This site on RNA polymerase subunit sigma-70, from the Bacillus cereus group, poses a problem of mixed chemistry. Its helices expose aromatic and aliphatic side chains alongside acidic, basic and amide groups. A binder has to cover the greasy surface while finding partners for the polar groups it takes out of water.

Target sequence: MKPATFTETVVLYEGMIVNQIKKLGIYQDHEEYYQCGLIGLWYAYERYEEGKGSFPAYAVITVRGYILERHIISERFFVGKKMGEIACEMGMTYYQVRWIYRQALEKMRDSVKG

The starting design is a 68-residue minibinder that meets the target with two helices: MRKILKKIYRKFMRFLYSLLKFIIKKAGENESKEEKLSKGIKKIIKLRDAFLIFLIKIIEKEEEEEEQ

A model of the two together, with the target as the first chain:
């Protein structure tokens, strides 16, 4: 069951956000990635439907996804890595990285419109 | 150009993070403000995403010109 307010949710899950950053091997720019985690947590809080599974599990999946998306965008555009290089470094397939990249762009475009 | 755009991006993201922290703190002090918090977060997300899309388009255009 999710907490009564988003503010309470932030307090309860900030440790989880930090843990996801560490698990993804991100050791720099922690403030930026924590901000991504907060956005992911907010989306999980807003979209969670009771009866569809545990909120903690849904929050973890959602937060990890947003942090990963931001990391791939940064590596691709600010560092200049190719998607194959990103995939190799993160232990993922090229198709996984490409899918996440395209989803990140689509989500950003939808956010701006809506 | 990537180095300059990354610096501009970092400054803008620090500003947005300060705003995000501020509205979360204010919502915690005033228990009844959940709708206002949601609107504020949505605005911050829109600004963040619009800025990222803008920077990505600049970088993509430069990459296309270098390939030609």
């Amino acid at each position: 069951m999710k907490p009564a307010t988003f503010t309470e949710t932030v307090v309860l899950y900030e440790g989880m956000i930090v843990n996801q950053i560490k698990k993804l091997g991100i050791y720099q720019d922690h403030e930026e990635y924590y901000q991504c985690g907060l956005i992911g947590l907010w989306y999980a809080y807003e979209r969670y439907e009771e009866g569809k599974g545990s909120f903690p599990a849904y929050a973890v999946i959602t937060v990890r996804g947003y942090i990963l998306e931001r990391h791939i965008i940064s590596e691709r555009f600010f560092v200049g890595k190719k998607m194959g290089e990103i995939a190799c470094e993160m232990g993922m397939t090229y198709y996984q990285v490409r899918w996440i990249y395209r989803q990140a762009l689509e989500k950003m475009r939808d956010s701006v419109k809506g | 150009m990537r180095k300059i755009l990354k610096k501009i991006y970092r400054k803008f993201m620090r500003f947005l993070y300060s705003l995000l922290k501020f509205i979360i703190k204010k919502a915690g002090e005033n228990e009844s403000k959940e709708e206002k918090l949601s609107k504020g977060i949505k605005k911050i997300i829109k600004l963040r995403d619009a800025f990222l899309i803008f920077l990505i388009k600049i970088i993509e255009k430069e990459e296309e010109e270098e390939e030609q």

All structures here are computed, and each effect on binding is judged from the predicted complex rather than measured. Each mutant is made from the best design so far, the incumbent, and compared with it.

## Mutant 1: position 41

Isoleucine 41, in the binder's second helix, goes to phenylalanine. The isoleucine rests against target Phe6 and Trp42. Under this mutation, the interface is predicted to become neither stronger nor weaker, so the incumbent stays. The ring meets the same aromatic pair, while binder Leu20 shifts from target Leu38 to Gln35. The extra bulk seems to fit without adding anything.

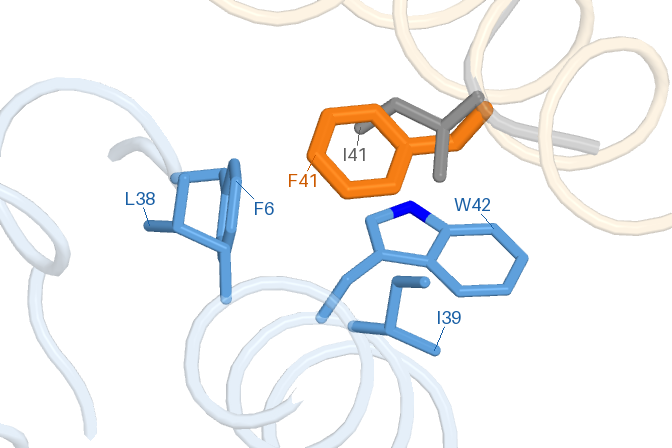
Isoleucine 41 (gray) to phenylalanine (orange), with target Phe6, Leu38, Ile39 and Trp42 in blue. In every panel, a dashed line is a polar contact in that particular model; a bond that most other predictions lack is treated as absent in the text.

## Mutant 2: position 10

Arginine 10, a first-helix residue salt-bridged to target Asp29, goes to lysine. This binder is expected to bind about as avidly as the incumbent and is set aside. Lysine keeps the bridge, suggesting that either cation serves, although the backbone hydrogen bond from binder Met13 to target Gln35 drops out.

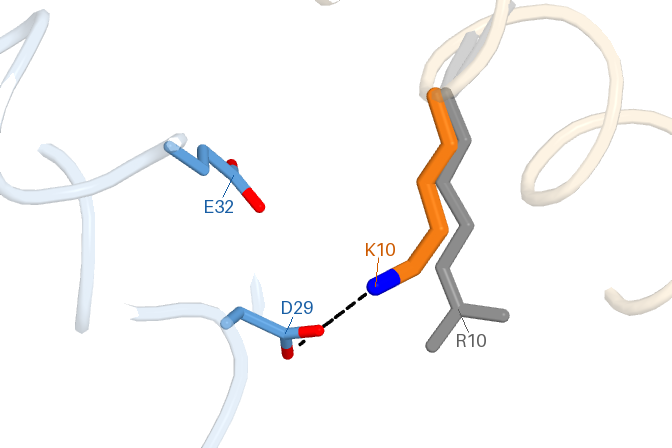
Arginine 10 to lysine, with target Asp29 and Glu32.

## Mutant 3: position 62

Glutamate 62, late in the second helix and without a lasting target contact, goes to tyrosine. The model suggests that this leaves affinity about where it was, and glutamate stays. Tyrosine finds no partner either, which probably explains why such different chemistry matters so little.

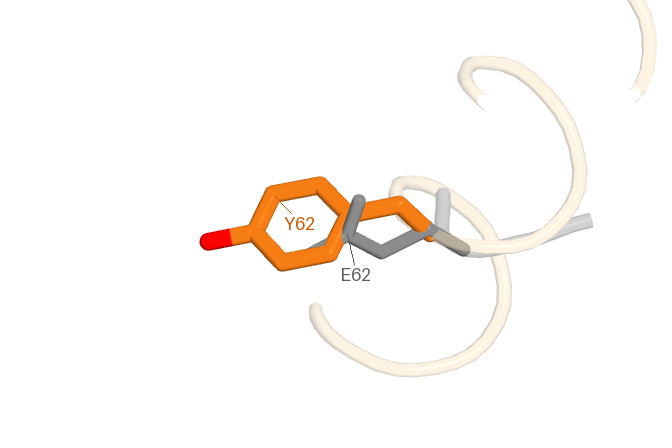
Glutamate 62 to tyrosine, with no target residue near enough to draw.

## Mutant 4: position 9

Tyrosine 9 goes to histidine. From the first helix, the tyrosine lies against target Glu32, Arg70 and Phe78 and hydrogen-bonds to that arginine. The prediction is a binder on par with the incumbent, so tyrosine remains. Histidine loses Glu32 but preserves the hydrogen bond and the Phe78 contact. A smaller polar ring apparently does much the same job.

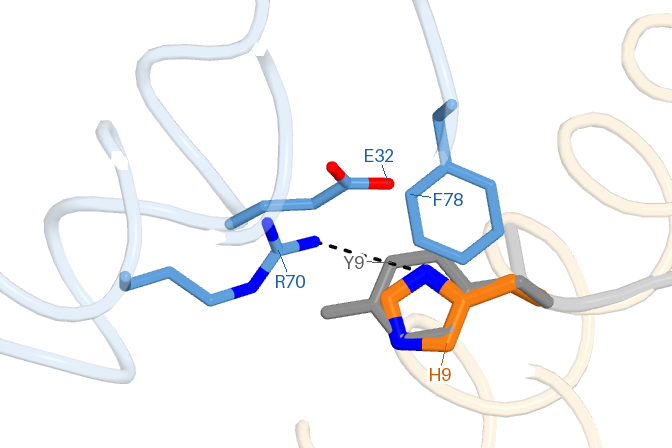
Tyrosine 9 to histidine, with target Glu32, Arg70 and Phe78.

## Mutant 5: position 34

Glutamate 34, which only grazes target Phe6 from early in the second helix, goes to glutamine. The modelled interface becomes neither stronger nor weaker, and the mutation is dropped. The neutral amide lies against target Thr5 and hydrogen-bonds to Thr7. That bond may do little more than replace one to water.

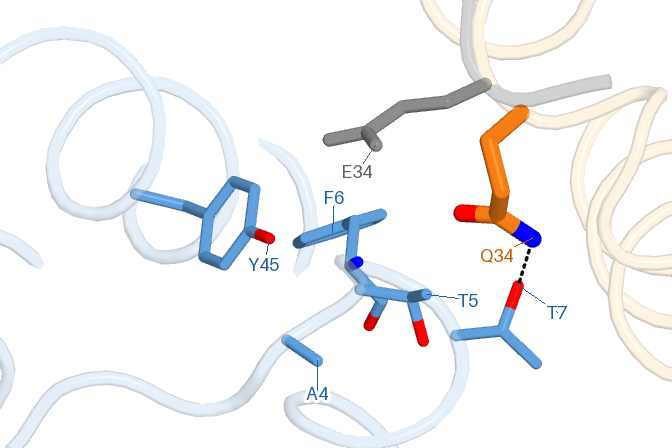
Glutamate 34 to glutamine, with target Thr5, Phe6 and Thr7 among its neighbors.

## Mutant 6: position 45

Isoleucine 45 goes to phenylalanine. This second-helix residue nestles among target Ile39, Trp42 and Tyr43. The mutant is expected to bind far less avidly than the incumbent and is discarded. Phenylalanine touches the same residues, and binder Lys6 even gains a salt bridge to target Asp29, so the contacts do not explain the loss. Possibly the rigid ring fits poorly in a space that suits isoleucine.

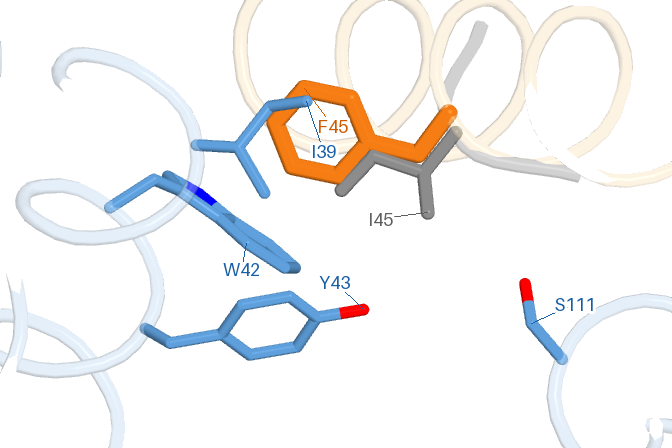
Isoleucine 45 to phenylalanine, with target Ile39, Trp42, Tyr43 and Ser111.

## Mutant 7: position 38

Serine 38, in the second helix and lightly brushing target Trp42 and Glu46, goes to valine. The model suggests that this leaves affinity lower than before, so serine stays. Valine settles against Trp42, but binder Lys42 and Ile45 both lose that ring, the lysine pairing with target Glu46 instead. The new contact may come at the expense of better ones.

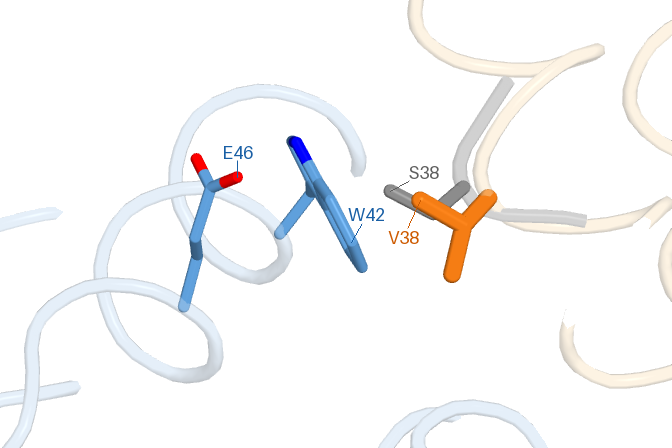
Serine 38 to valine, with target Trp42 and Glu46.

## Mutant 8: position 13

Methionine 13 goes to serine. Its only steady contact from the first helix is a backbone hydrogen bond to target Gln35. The prediction is a better binder, and this mutant becomes the incumbent. Serine retains that bond and adds side-chain hydrogen bonds to target Glu32 and Gln35, while binder Lys6 gains a salt bridge to target Asp29. A small hydroxyl plausibly suits this polar patch better than a long, greasy thioether.

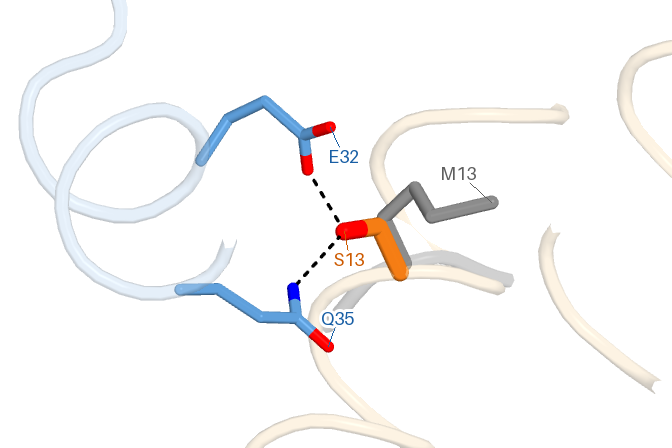
Methionine 13 to serine, with target Glu32 and Gln35.

## Mutant 9: position 24

Isoleucine 24, late in the first helix, goes to phenylalanine. The isoleucine skims target Phe6, Thr7, Val10 and Leu38. Under this mutation, the interface is predicted to become much weaker, and the incumbent stands. The ring makes fuller contact with Phe6, Val10 and Leu38, which by itself cannot account for the result. One possibility is that accommodating it strains the surrounding fit.

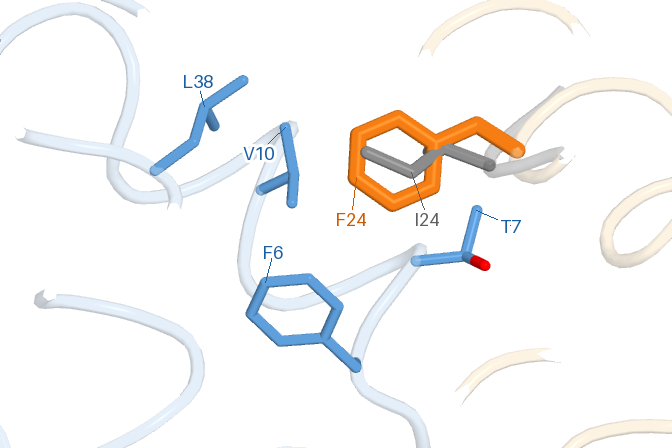
Isoleucine 24 to phenylalanine, with target Phe6, Thr7, Val10 and Leu38.

## Mutant 10: position 41

Isoleucine 41 to phenylalanine is tried again, now with Ser13 in the binder. The isoleucine still sits against target Phe6 and Trp42. By prediction, the mutant should bind about as avidly as the incumbent, and it is not kept. Both aromatic contacts persist, and binder Leu20 again trades target Leu38 for Gln35. The serine does not appear to alter what this position tolerates.

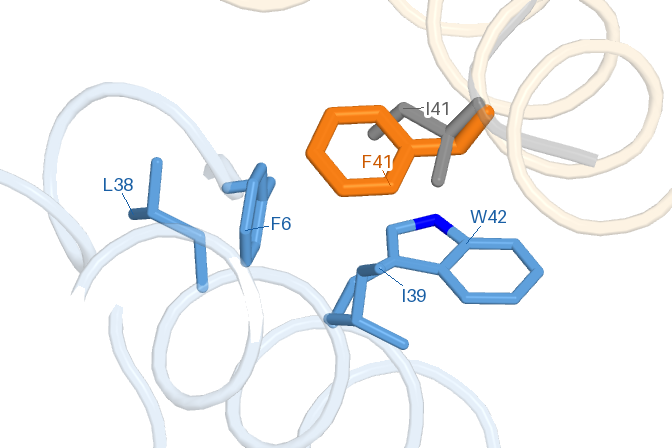
Isoleucine 41 to phenylalanine, beside target Phe6, Leu38, Ile39 and Trp42.

## Mutant 11: position 48

Arginine 48, midway along the second helix, goes to lysine. In the incumbent it forms a salt bridge with target Glu32 and leans on Ile39, but lies near the like charge of target Arg70. The model suggests that the mutation leaves affinity higher than before, making this the new incumbent. Lysine keeps both favorable contacts, lies along target Gln35 and hydrogen-bonds to it, and is no longer close to Arg70. Its compact charged group probably reaches the acid and the amide with less repulsion than the broad guanidinium.

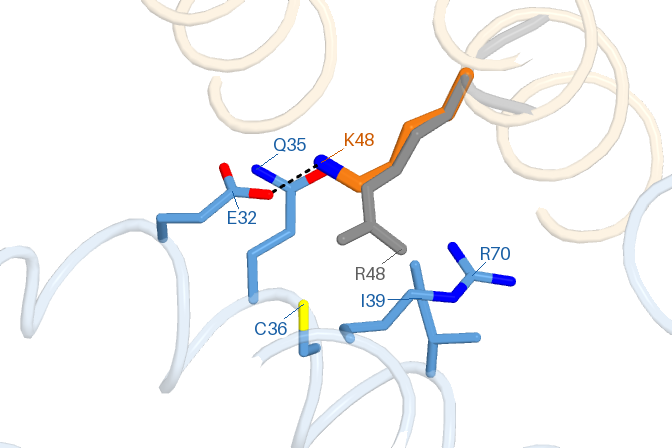
Arginine 48 to lysine, with target Glu32, Gln35, Cys36, Ile39 and Arg70.

## Mutant 12: position 9

Tyrosine 9 goes to glycine. The tyrosine now hydrogen-bonds to target Glu32 and rests against both it and Phe78. The prediction is a poorer binder than the incumbent, so tyrosine stays. Glycine holds no lasting contact, and binder Glu34 loses a hydrogen bond to the backbone of target Phe6. Given the earlier tolerance of histidine, the cost likely comes from removing the ring altogether, perhaps compounded by glycine's tendency to loosen helices.

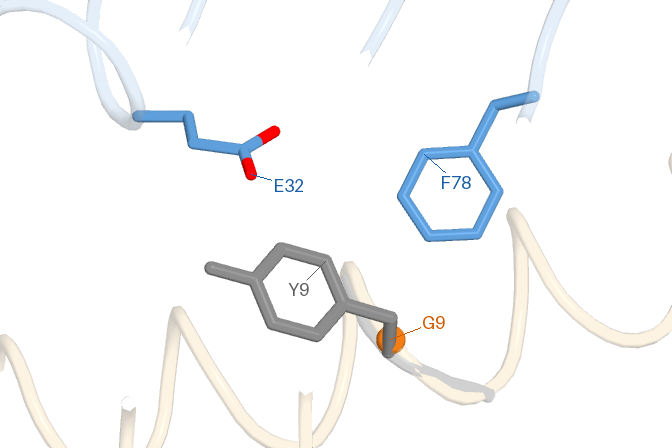
Tyrosine 9 to glycine, with target Glu32 and Phe78.

## Mutant 13: position 50

Alanine 50, which touches target Val112 from the second helix, goes to valine. The computed interface becomes neither stronger nor weaker, and alanine remains. Valine keeps the contact, and binder Ile53 now reaches Val112 too. More hydrophobic cover here seems to be worth little.

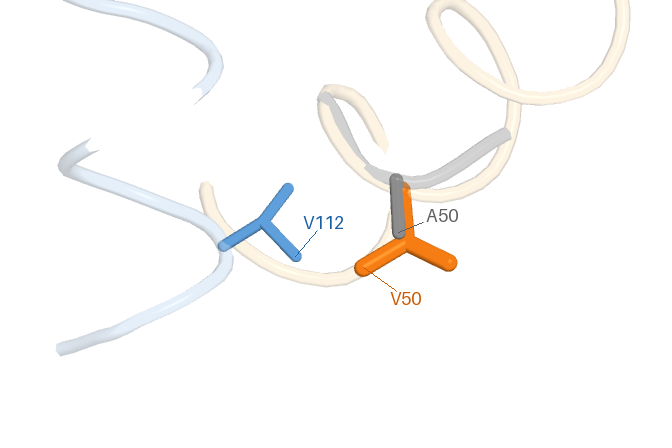
Alanine 50 to valine, with target Val112.

## Mutant 14: position 59

Isoleucine 59, late in the second helix and touching target Phe77 and Phe78, goes to phenylalanine. This binder is expected to bind less avidly than the incumbent and is dropped. The ring retains only Phe77, while binder Leu55 loses Phe78 and binder Glu60 loses Phe77. The larger side chain probably disturbs how the helix sits against the aromatic pair.

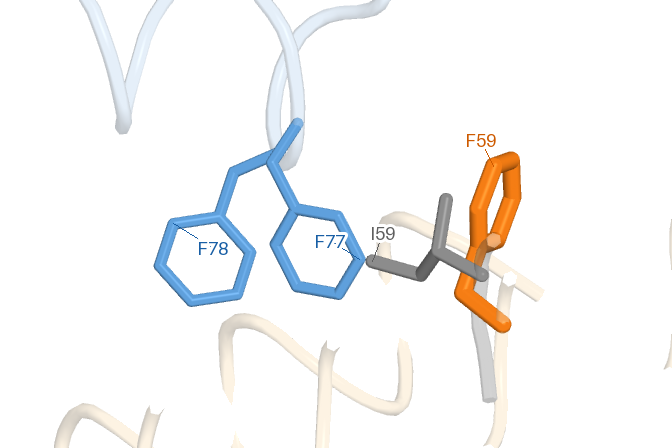
Isoleucine 59 to phenylalanine, with target Phe77 and Phe78.

## Mutant 15: position 13

Serine 13, hydrogen-bonded to target Glu32 and Gln35, goes back to methionine with binder Lys48 in place. The model suggests that this leaves affinity lower than before, so serine is retained. Methionine keeps only the backbone bond to Gln35. Binder Tyr9 loses its hydrogen bond to Glu32, and Lys48 loses its salt bridge and hydrogen bond and ends up near target Arg70. A new contact between binder Leu52 and target Ile73 does not compensate. Serine seems to help organize a shared polar network.

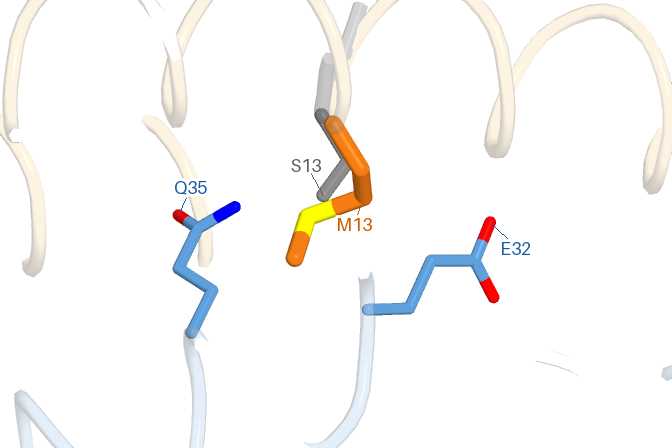
Serine 13 to methionine, with target Glu32 and Gln35.

## Mutant 16: position 38

Serine 38, still in glancing contact with target Trp42 and Glu46, goes to leucine. The prediction puts it on par with the incumbent, which stays. Leucine reaches target Phe6 as binder Leu37 loses it, and binder Ile24 gains contacts with target Thr7 and Val10, including a backbone hydrogen bond to the threonine. Size alone is therefore unlikely to explain the earlier valine result, and valine's branching next to the helical backbone may be the difference.

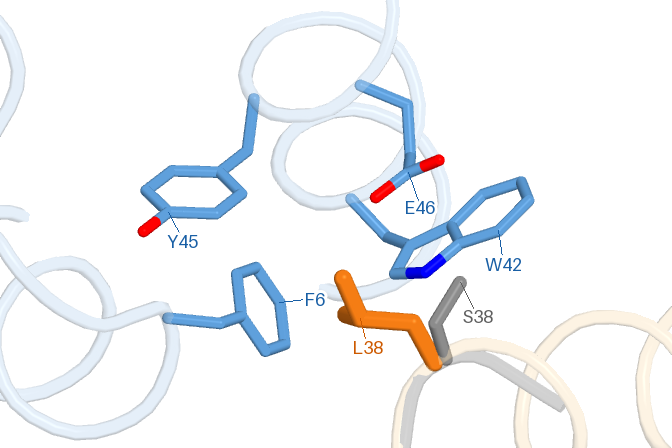
Serine 38 to leucine, with target Phe6, Trp42, Tyr45 and Glu46.

## Mutant 17: position 10

Arginine 10 to lysine is repeated in the binder carrying Ser13 and Lys48. The arginine now touches target Glu32 as well as pairing with Asp29. Under this mutation, the predicted interface is neither stronger nor weaker, and arginine stays. Lysine gives up Glu32 but holds the salt bridge, again suggesting that either cation will do.

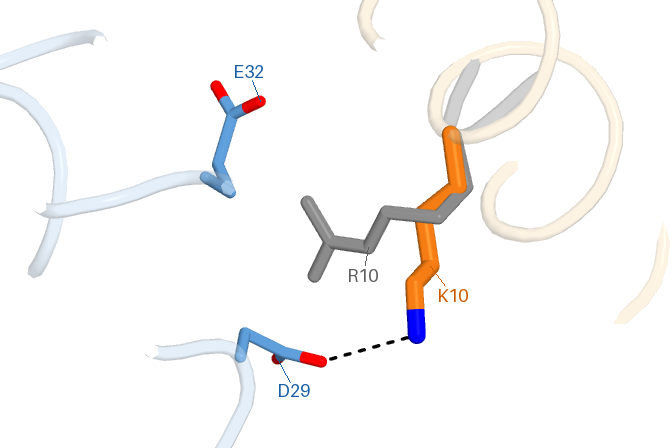
Arginine 10 to lysine, beside target Asp29 and Glu32.

## The resulting design

The best design carries two mutations, methionine 13 to serine and arginine 48 to lysine: MRKILKKIYRKFSRFLYSLLKFIIKKAGENESKEEKLSKGIKKIIKLKDAFLIFLIKIIEKEEEEEEQ

It is predicted to bind far better than the starting design, and its interface is modelled with confidence.

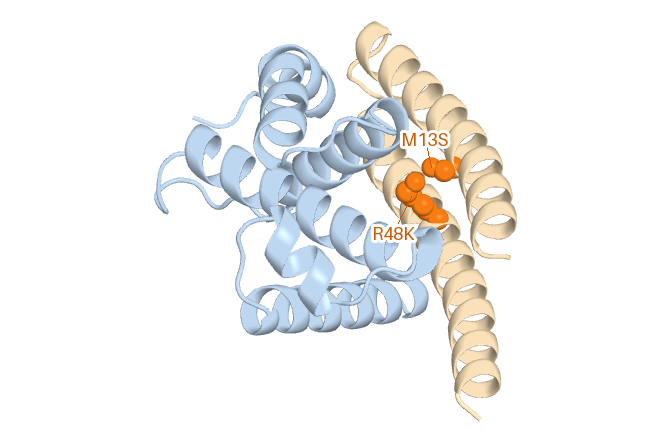
The whole final complex, with the target pale blue, the binder pale orange and the mutated side chains, Ser13 and Lys48, as orange spheres.

## What this target wants

The predictions favor well-matched polar groups around target Glu32 and Gln35: a small hydroxyl at binder position 13, and a lysine at 48 that stays clear of target Arg70. Nearby, they favor a ring at binder position 9 against target Phe78, and accept arginine or lysine at 10 opposite target Asp29.

On the hydrophobic surface, they favor keeping the binder's aliphatic side chains: Ile45 against target Ile39, Trp42 and Tyr43, Ile24 near target Phe6, and Ile59 against target Phe77 and Phe78. Binder position 41 takes isoleucine or phenylalanine. Binder Tyr17, Leu52 and Ile56 add modelled packing, and binder Asp49 and Glu63 pair with target Arg70 and Arg76 respectively, though no mutant tests these positions.

The predictions argue strongly against phenylalanine at binder positions 24 and 45, and also against phenylalanine at 59, valine at 38, glycine at 9 and methionine at 13. Among these mutants, added hydrophobic bulk never improves computed binding, and the gains come from smaller side chains that satisfy the target's polar groups.